# Reading side-chain swaps in a minibinder against Streptomyces immunity protein 53

The binder covers a broad surface of immunity protein 53, from a Streptomyces polymorphic toxin system. This surface offers strands with backbone groups available for pairing, hydrophobic side chains between them, several aromatic rings and acidic loops. The 94-residue minibinder lays its first strand along the target's strands and rests two helices nearby.

Target sequence: METWDPGYQRRTIGLEEAWDAYRRLPLHVSASFSWNDCEEETLIVGVEPEFSTVTMGRERSFWNLRVSEDEEKVPIRMGPDDYMWPRGCILPRDMGLELLQKVDDFDSLFDEYSWAEG

Starting binder: RRLELAMGRRAPRRPSRSRRRREVREVLARSRVTDAEVDEIVDVPADRFVELVVRLGLDERLMIDLMSALGGLASAWPQIQARWQKLLEERRRQ

Structure prediction before any mutation:
């Protein structure tokens, strides 16, 4: 079965390389980070010039990183698509780097930060 | 232990077809889908996944569970969610 995104890349990296990869993410592309021994948990980032989003996939649900309790959904553009996104889940551009420094423990990330089920 | 990085709108990393089929059937065990529809889901291209979910009348929870069963779709969740909401709104108007 062919993928519809032929530019897709998957590779095994160290944590320091993951931070570098974050800084070099192409615009309009999502990236996911998961440990090879637990593929059911993943950290998904979308990085745009003036903002970012962070989503954690775990336990068959998706959770958006929230930095405020503002639940009003506003339109944002991520790549070619428009999204209705909670304002409190629109993040500073580099916030995903902070989480990647702690990605060795998804339970701690989930407990330490605020998440809204999407 | 090694960190996996996947980039792109969809991740083609997937379990075997027979494992995917088994898990899809389990997700849909209480749904009124045929064996042919199970195979359709297992073989659907990623860019047609959401349209198929909507056509079969499956809800958001089942869509997420199918993403887990099929593998390779998690990195595209924001786009999938946006598309699903749009298609449901269009269907509601009909």
């Amino acid at each position: 079965m062919e993928t519809w995104d032929p530019g897709y890349q998957r590779r095994t990296i160290g944590l320091e390389e993951a931070w570098d990869a974050y800084r070099r993410l192409p615009l309009h592309v999502s990236a996911s980070f998961s440990w090879n021994d637990c593929e059911e948990e993943t950290l998904i980032v979308g990085v745009e010039p003036e903002f970012s989003t962070v989503t954690m996939g775990r336990e068959r649900s998706f959770w958006n990183l929230r930095v405020s309790e503002d639940e009003e959904k506003v339109p944002i553009r991520m790549g070619p698509d428009d999204y209705m996104w909670p304002r409190g889940c629109i993040l500073p551009r580099d916030m995903g780097l902070e989480l990647l420094q702690k990605v060795d423990d998804f339970d701690s990330l989930f407990d330490e930060y605020s998440w809204a089920e999407g | 232990r090694r960190l996996e990085l996947a980039m792109g709108r969809r991740a083609p990393r997937r379990p075997s077809r027979s494992r995917r089929r088994r898990e899809v059937r389990e997700v849909l065990a209480r749904s009124r889908v045929t064996d042919a529809e199970v195979d359709e889901i297992v073989d659907v291209p990623a860019d047609r996944f959401v349209e198929l979910v909507v056509r079969l009348g499956l809800d958001e929870r089942l869509m997420i569970d199918l993403m887990s069963a099929l593998g390779g779709l998690a990195s595209a969740w924001p786009q999938i969610q946006a598309r699903w909401q749009k298609l449901l709104e269009e269907r509601r108007r009909q």

Every structure here is a prediction, and every verdict on binding is drawn from those predictions without any measurement. Each candidate makes one or two swaps in the binder and is compared with the template, the best design so far.

## 1. P15R and Q81M

With P15R and Q81M, the candidate is expected to be a much stronger binder and becomes the template. In a binder loop, P15 has no steady contact, whereas R15 forms a salt bridge with target E39. On the binder's fifth helix, Q81 hydrogen-bonds to the backbone of target G118, while M81 lies against target Y83. Both pairings make chemical sense, opposite charges in one and a flexible nonpolar chain on a ring in the other, but neither can be credited alone.

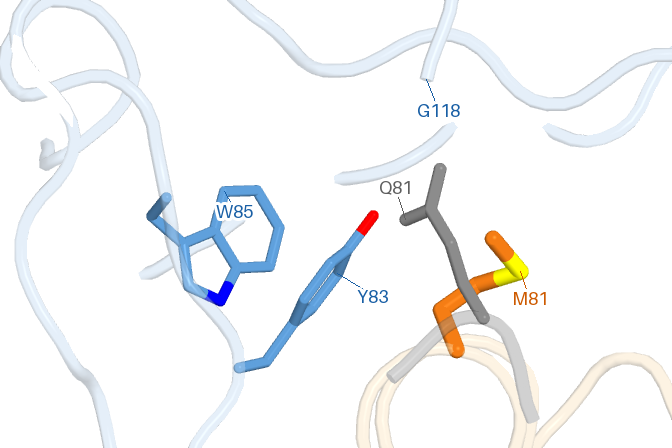
Q81M near target Y83, W85 and G118, with the old side chain gray, the new one orange and target residues blue. Dashes in these pictures mark polar contacts in a single prediction; some don't hold up in repeat predictions, and the text doesn't count them.

## 2. S68F

S68F is predicted to boost binding. On the binder's fourth helix, serine touches only target R60, but phenylalanine reaches E40 and F62 as well. The ring probably helps by covering the aromatic F62 and the carbon stems of the charged residues. The swap is carried forward, even though binder R15 loses its salt bridge in this model.

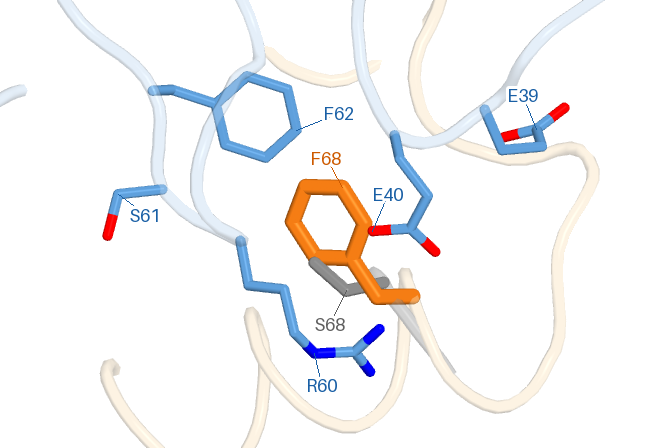
S68F among target E39, E40, R60, S61 and F62.

## 3. M67L and Q85R

After M67L and Q85R, the modelled interface deteriorates sharply, and both are dropped. Leucine keeps methionine's contact with target F62. Arginine still leans on target Y83 but lacks glutamine's hydrogen bond to the backbone of target M84, and binder E4 also loses target T12. These losses may contribute, though the two swaps cannot be separated here.

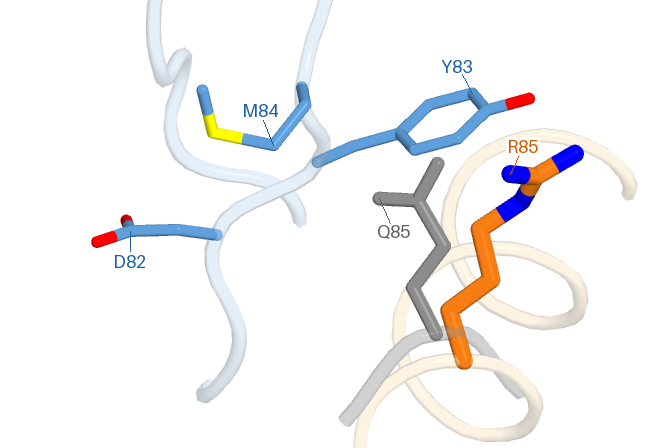
Q85R beside target D82, Y83 and M84.

## 4. L73N

L73N is predicted to diminish binding greatly, so leucine stays. This loop residue only grazes target E39, yet with asparagine the binder can no longer be placed reliably on the target. So faint a contact does not explain the result; perhaps the hydrophobic leucine supports the binder's own fold.

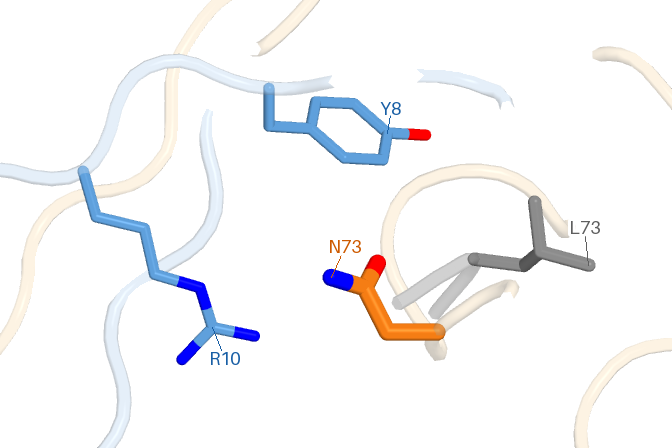
L73N with target Y8 and R10.

## 5. F68N

The F68N candidate is expected to be a much weaker binder. Asparagine touches target R60 and hydrogen-bonds to its backbone, but gives up target E40 and F62. Like serine before it, this small polar residue seems unable to replace the ring's broad coverage. The template keeps F68.

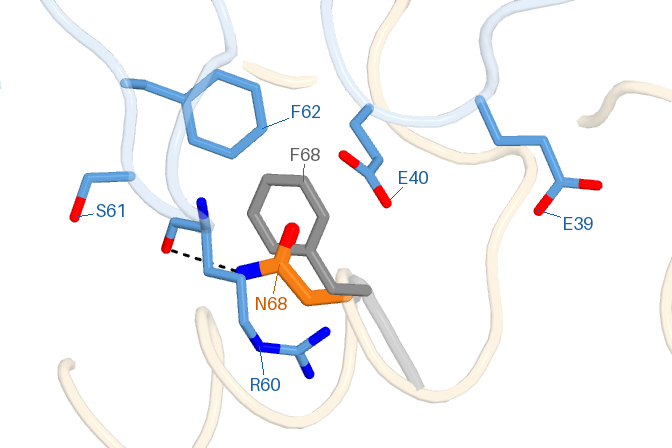
F68N among target E39, E40, R60, S61 and F62.

## 6. L3W and M81V

Together, L3W and M81V make the modelled interface deteriorate severely, and neither is kept. In the binder's first strand, L3 pairs with the backbone of target I13 and nestles among I13, L15, F33 and W35. The binder now shifts, leaving W3 against target Q9 and L25, with backbone bonds to S30 and S32. Tryptophan may be too bulky for the original site, although V81, which still touches target Y83, could share the blame.

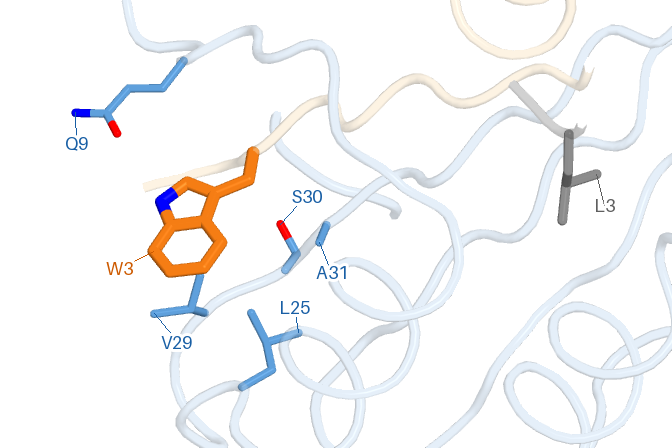
L3W near target Q9, L25 and S30, with the old binder laid onto the new pose.

## 7. L3F and A6F

The pair L3F and A6F is predicted to diminish binding and is set aside. F3 retains leucine's partners and adds target A18, S34 and L100, while F6 meets target Y8 and R10 just as alanine does. Between the swaps, binder E4 loses target T12. The larger rings may distort the strand's fit, a reminder that touching more residues need not help.

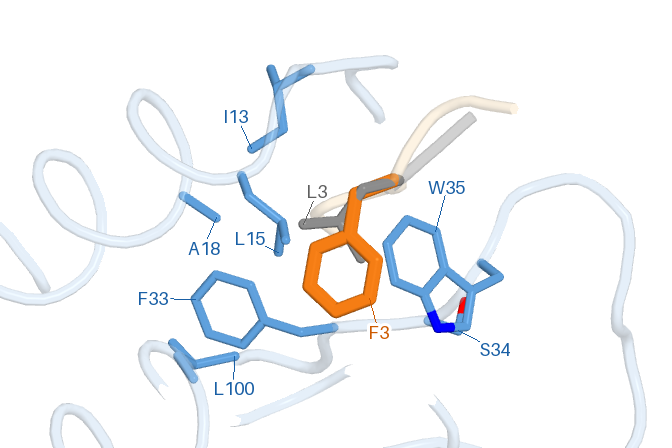
L3F surrounded by target I13, L15, A18, F33, W35 and L100.

## 8. E4H

E4H leaves predicted binding about the same, so the template stands. Glutamate's salt bridge to target R10 gives way to a histidine hydrogen bond and packing against that arginine. A hydrogen bond to target T12 and backbone pairing with target S34 persist, suggesting that a polar partner can serve here without a negative charge.

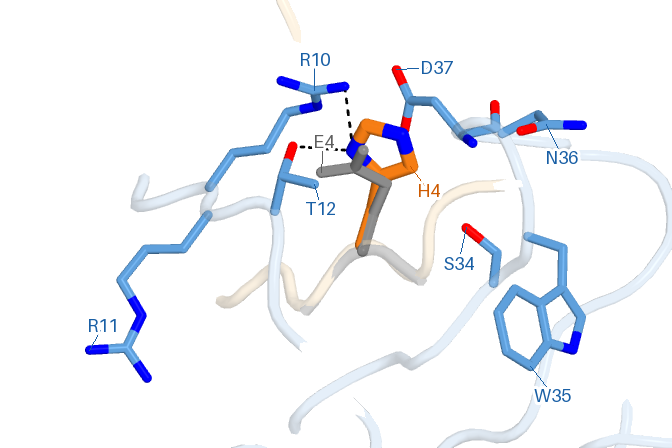
E4H alongside target R10, T12, S34, N36 and D37.

## 9. L3E and R61M

Carrying L3E and R61M, the candidate is expected to be a far weaker binder and is discarded. The binder moves, and E3 merely brushes target W35 and N36, plausibly because a charge is costly to bury in leucine's hydrophobic site. On the fourth helix, M61 loses arginine's hydrogen bonds to target R60 and S61 and finds no steady partner. Either loss could matter.

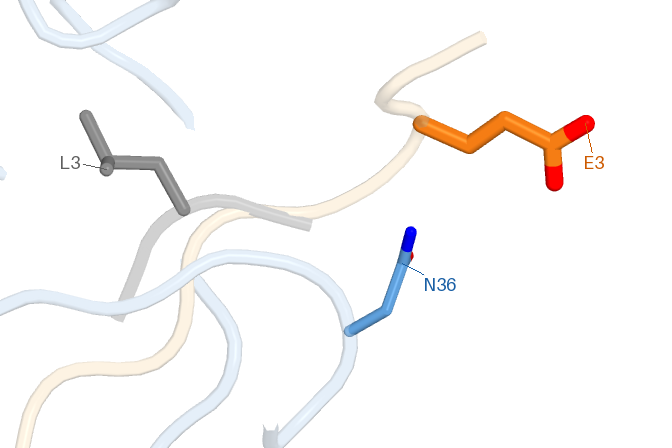
L3E near target N36, with the old binder superimposed on the new pose.

## 10. A69E and S75L

With A69E and S75L, the modelled interface deteriorates, leaving the template unchanged. E69 turns a marginal contact with target R60 into a salt bridge. L75 rests on target S32 and T42, but the bond from serine's backbone to target S30 disappears, as do binder E4's contacts with target T12. The losses may outweigh the gains, though the contacts do not single out a cause.

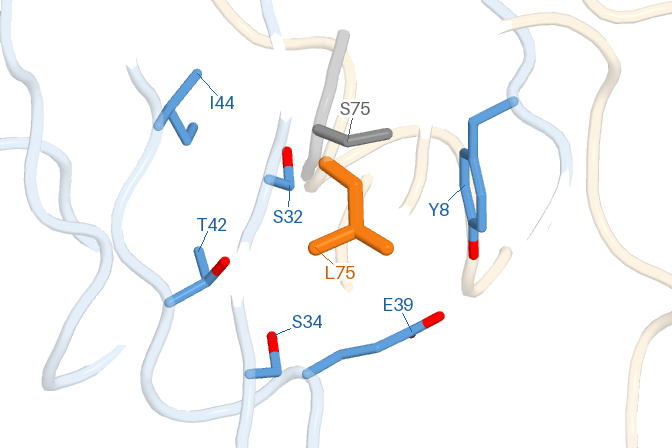
S75L near target S32, S34, T42 and I44.

## 11. L5Y

Predicted binding is essentially unchanged by L5Y, which is not adopted. Tyrosine preserves the strand's backbone pairing with target R11 and its packing against I13 and F33, and extends to target A21 and A31. The site appears to have room for a ring without rewarding it.

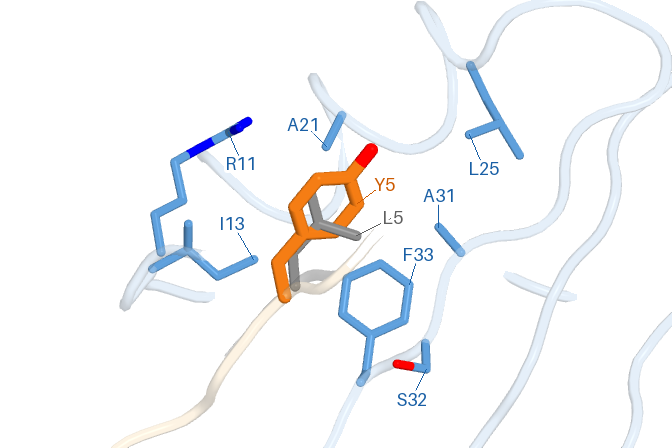
L5Y among target R11, I13, A21, A31 and F33.

## 12. A82K

A82K is predicted to diminish binding substantially, and alanine remains. On the fifth helix, A82 fits against target M78, D81 and Y83. Lysine keeps only Y83 of these and hydrogen-bonds to the backbone of target D82. The binder shifts, and its distant L3 loses packing with target I13 and F33. Despite the nearby acids, this spot may be too tight for a long, positive side chain.

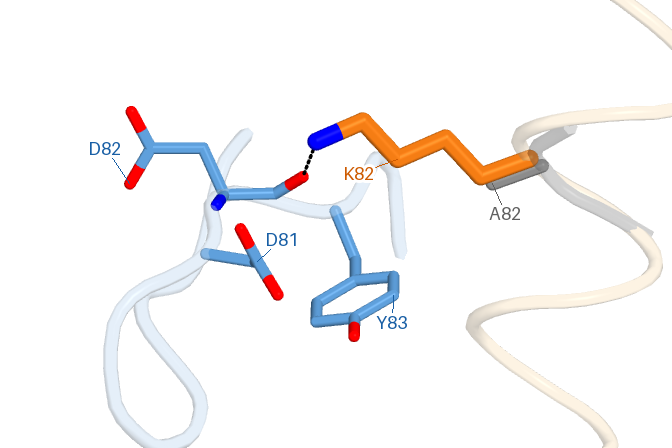
A82K beside target D81, D82 and Y83, with the old binder overlaid on the new pose.

## 13. L5I and M67I

Under L5I and M67I, the modelled interface holds roughly steady, and the template is retained. I5 keeps target I13 and F33 and adds packing with R11 and A31, while I67 touches target F62 as methionine does. Both swaps conserve hydrophobic character, which probably explains why the pair is tolerated.

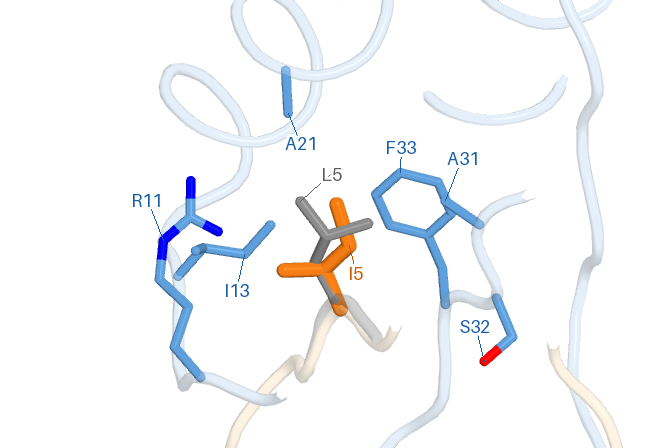
L5I among target R11, I13, A31 and F33.

## 14. R10F and A82V

The candidate with R10F and A82V is expected to be a weaker binder and goes no further. Binder position 10 only skims target Y8 with either side chain. V82 holds target Y83 but loses M78 and D81, as lysine does. This fits a preference for a small residue at 82, although R10F may also contribute.

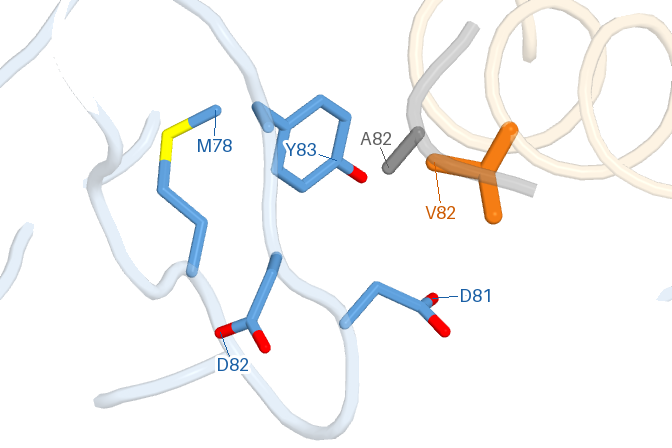
A82V beside target M78, D81, D82 and Y83.

## 15. W77Y

With W77Y, the modelled interface improves, and the swap joins the template. On the fifth helix, tryptophan spans target T55, F62, N64 and G118, whereas tyrosine keeps just T55 and F62. Binder F68 also gains a contact with target S61. The smaller ring may let the helices settle better around target F62, though the contacts alone do not establish this.

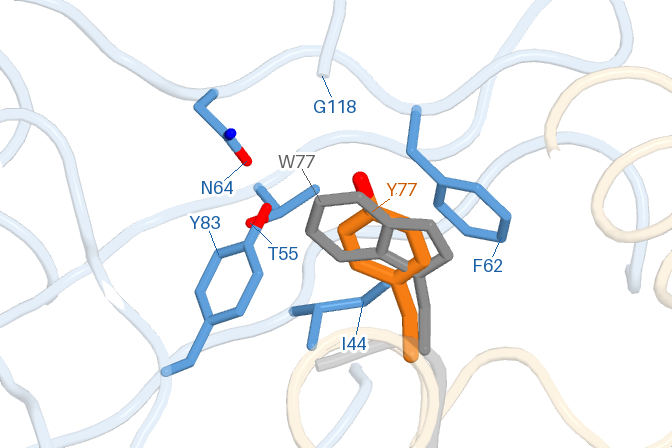
W77Y near target T55, F62, N64 and G118.

## 16. G71Y

G71Y is predicted to diminish binding markedly, so glycine is kept. G71 lies in a loop at the fringe of target E39, and tyrosine finds no lasting contact there. Meanwhile binder R61 loses target S61 and E117, and binder I64 loses target F62. Glycine may permit a turn that positions the fourth helix.

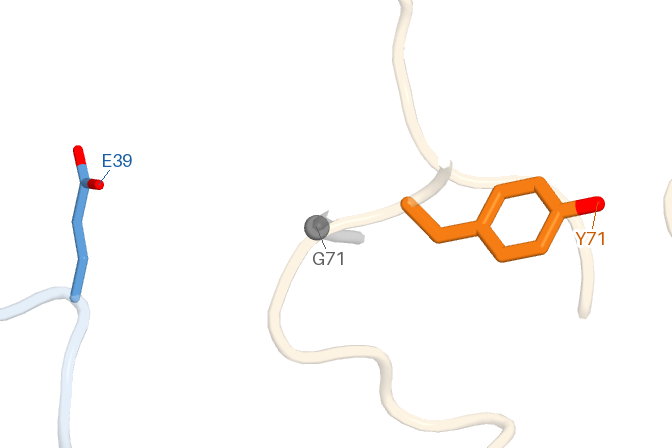
G71Y with target E39.

## 17. K86N

K86N makes little difference to predicted binding and is not taken up. Lysine on the fifth helix forms a salt bridge with target D81, which the shorter, neutral asparagine scarcely reaches. The bridge seems to add little, as is common for charge pairs exposed to water.

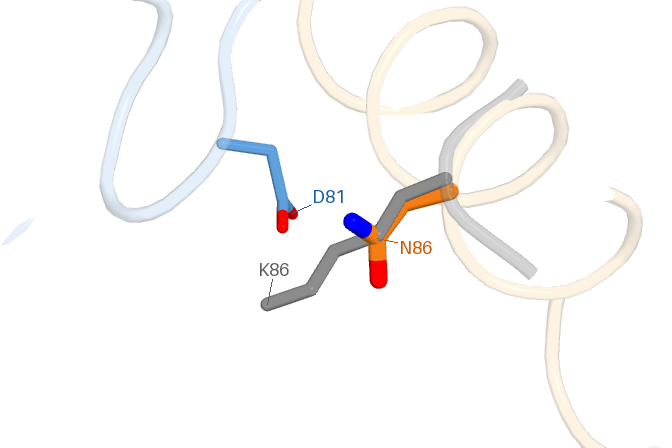
K86N with target D81.

## What the target wants from a binder

The best design is candidate 15, which carries P15R, S68F, W77Y and Q81M. It is expected to be a much stronger binder than the start, and its interface is predicted with confidence.

Final binder: RRLELAMGRRAPRRRSRSRRRREVREVLARSRVTDAEVDEIVDVPADRFVELVVRLGLDERLMIDLMFALGGLASAYPQIMARWQKLLEERRRQ

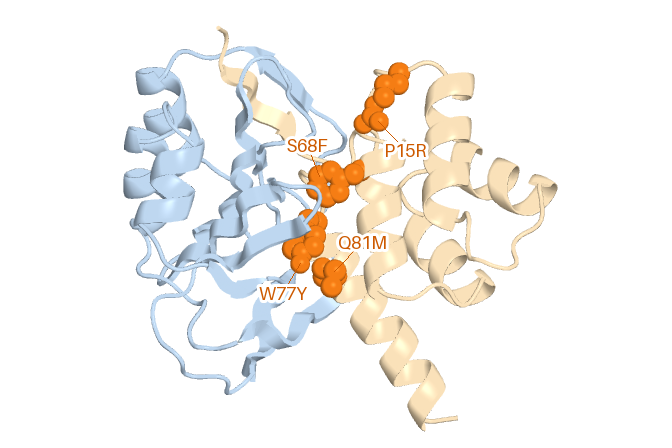
The whole final complex, with the target pale blue, the binder pale orange and side chains that differ from the start as orange spheres.

The predictions favor a binder strand, positions 3 to 7, that pairs with the target's backbone. Leucine at 3 suits the hydrophobic site by target I13 and W35; aromatic and acidic replacements fare worse, though each comes with a second swap. Position 4 accepts glutamate or histidine as a polar partner, and position 5 accepts leucine, isoleucine or tyrosine.

Around target F62, the models favor nonpolar packing from binder positions 64 and 67, phenylalanine at 68 and tyrosine rather than tryptophan at 77. Against target Y83, the preferred binder combination is methionine at 81, a small alanine at 82 and a hydrogen-bonding glutamine at 85. Binder R15 and R61 add salt bridges to target E39 and E117, though their separate worth is untested.

The predictions argue against small polar residues at 68, bulk at 82, tyrosine in place of G71 and asparagine in place of L73, even though those two loop residues hardly meet the target. Extra contacts and salt bridges are no guarantee of a better model, so judge each swap by what happens across the whole interface.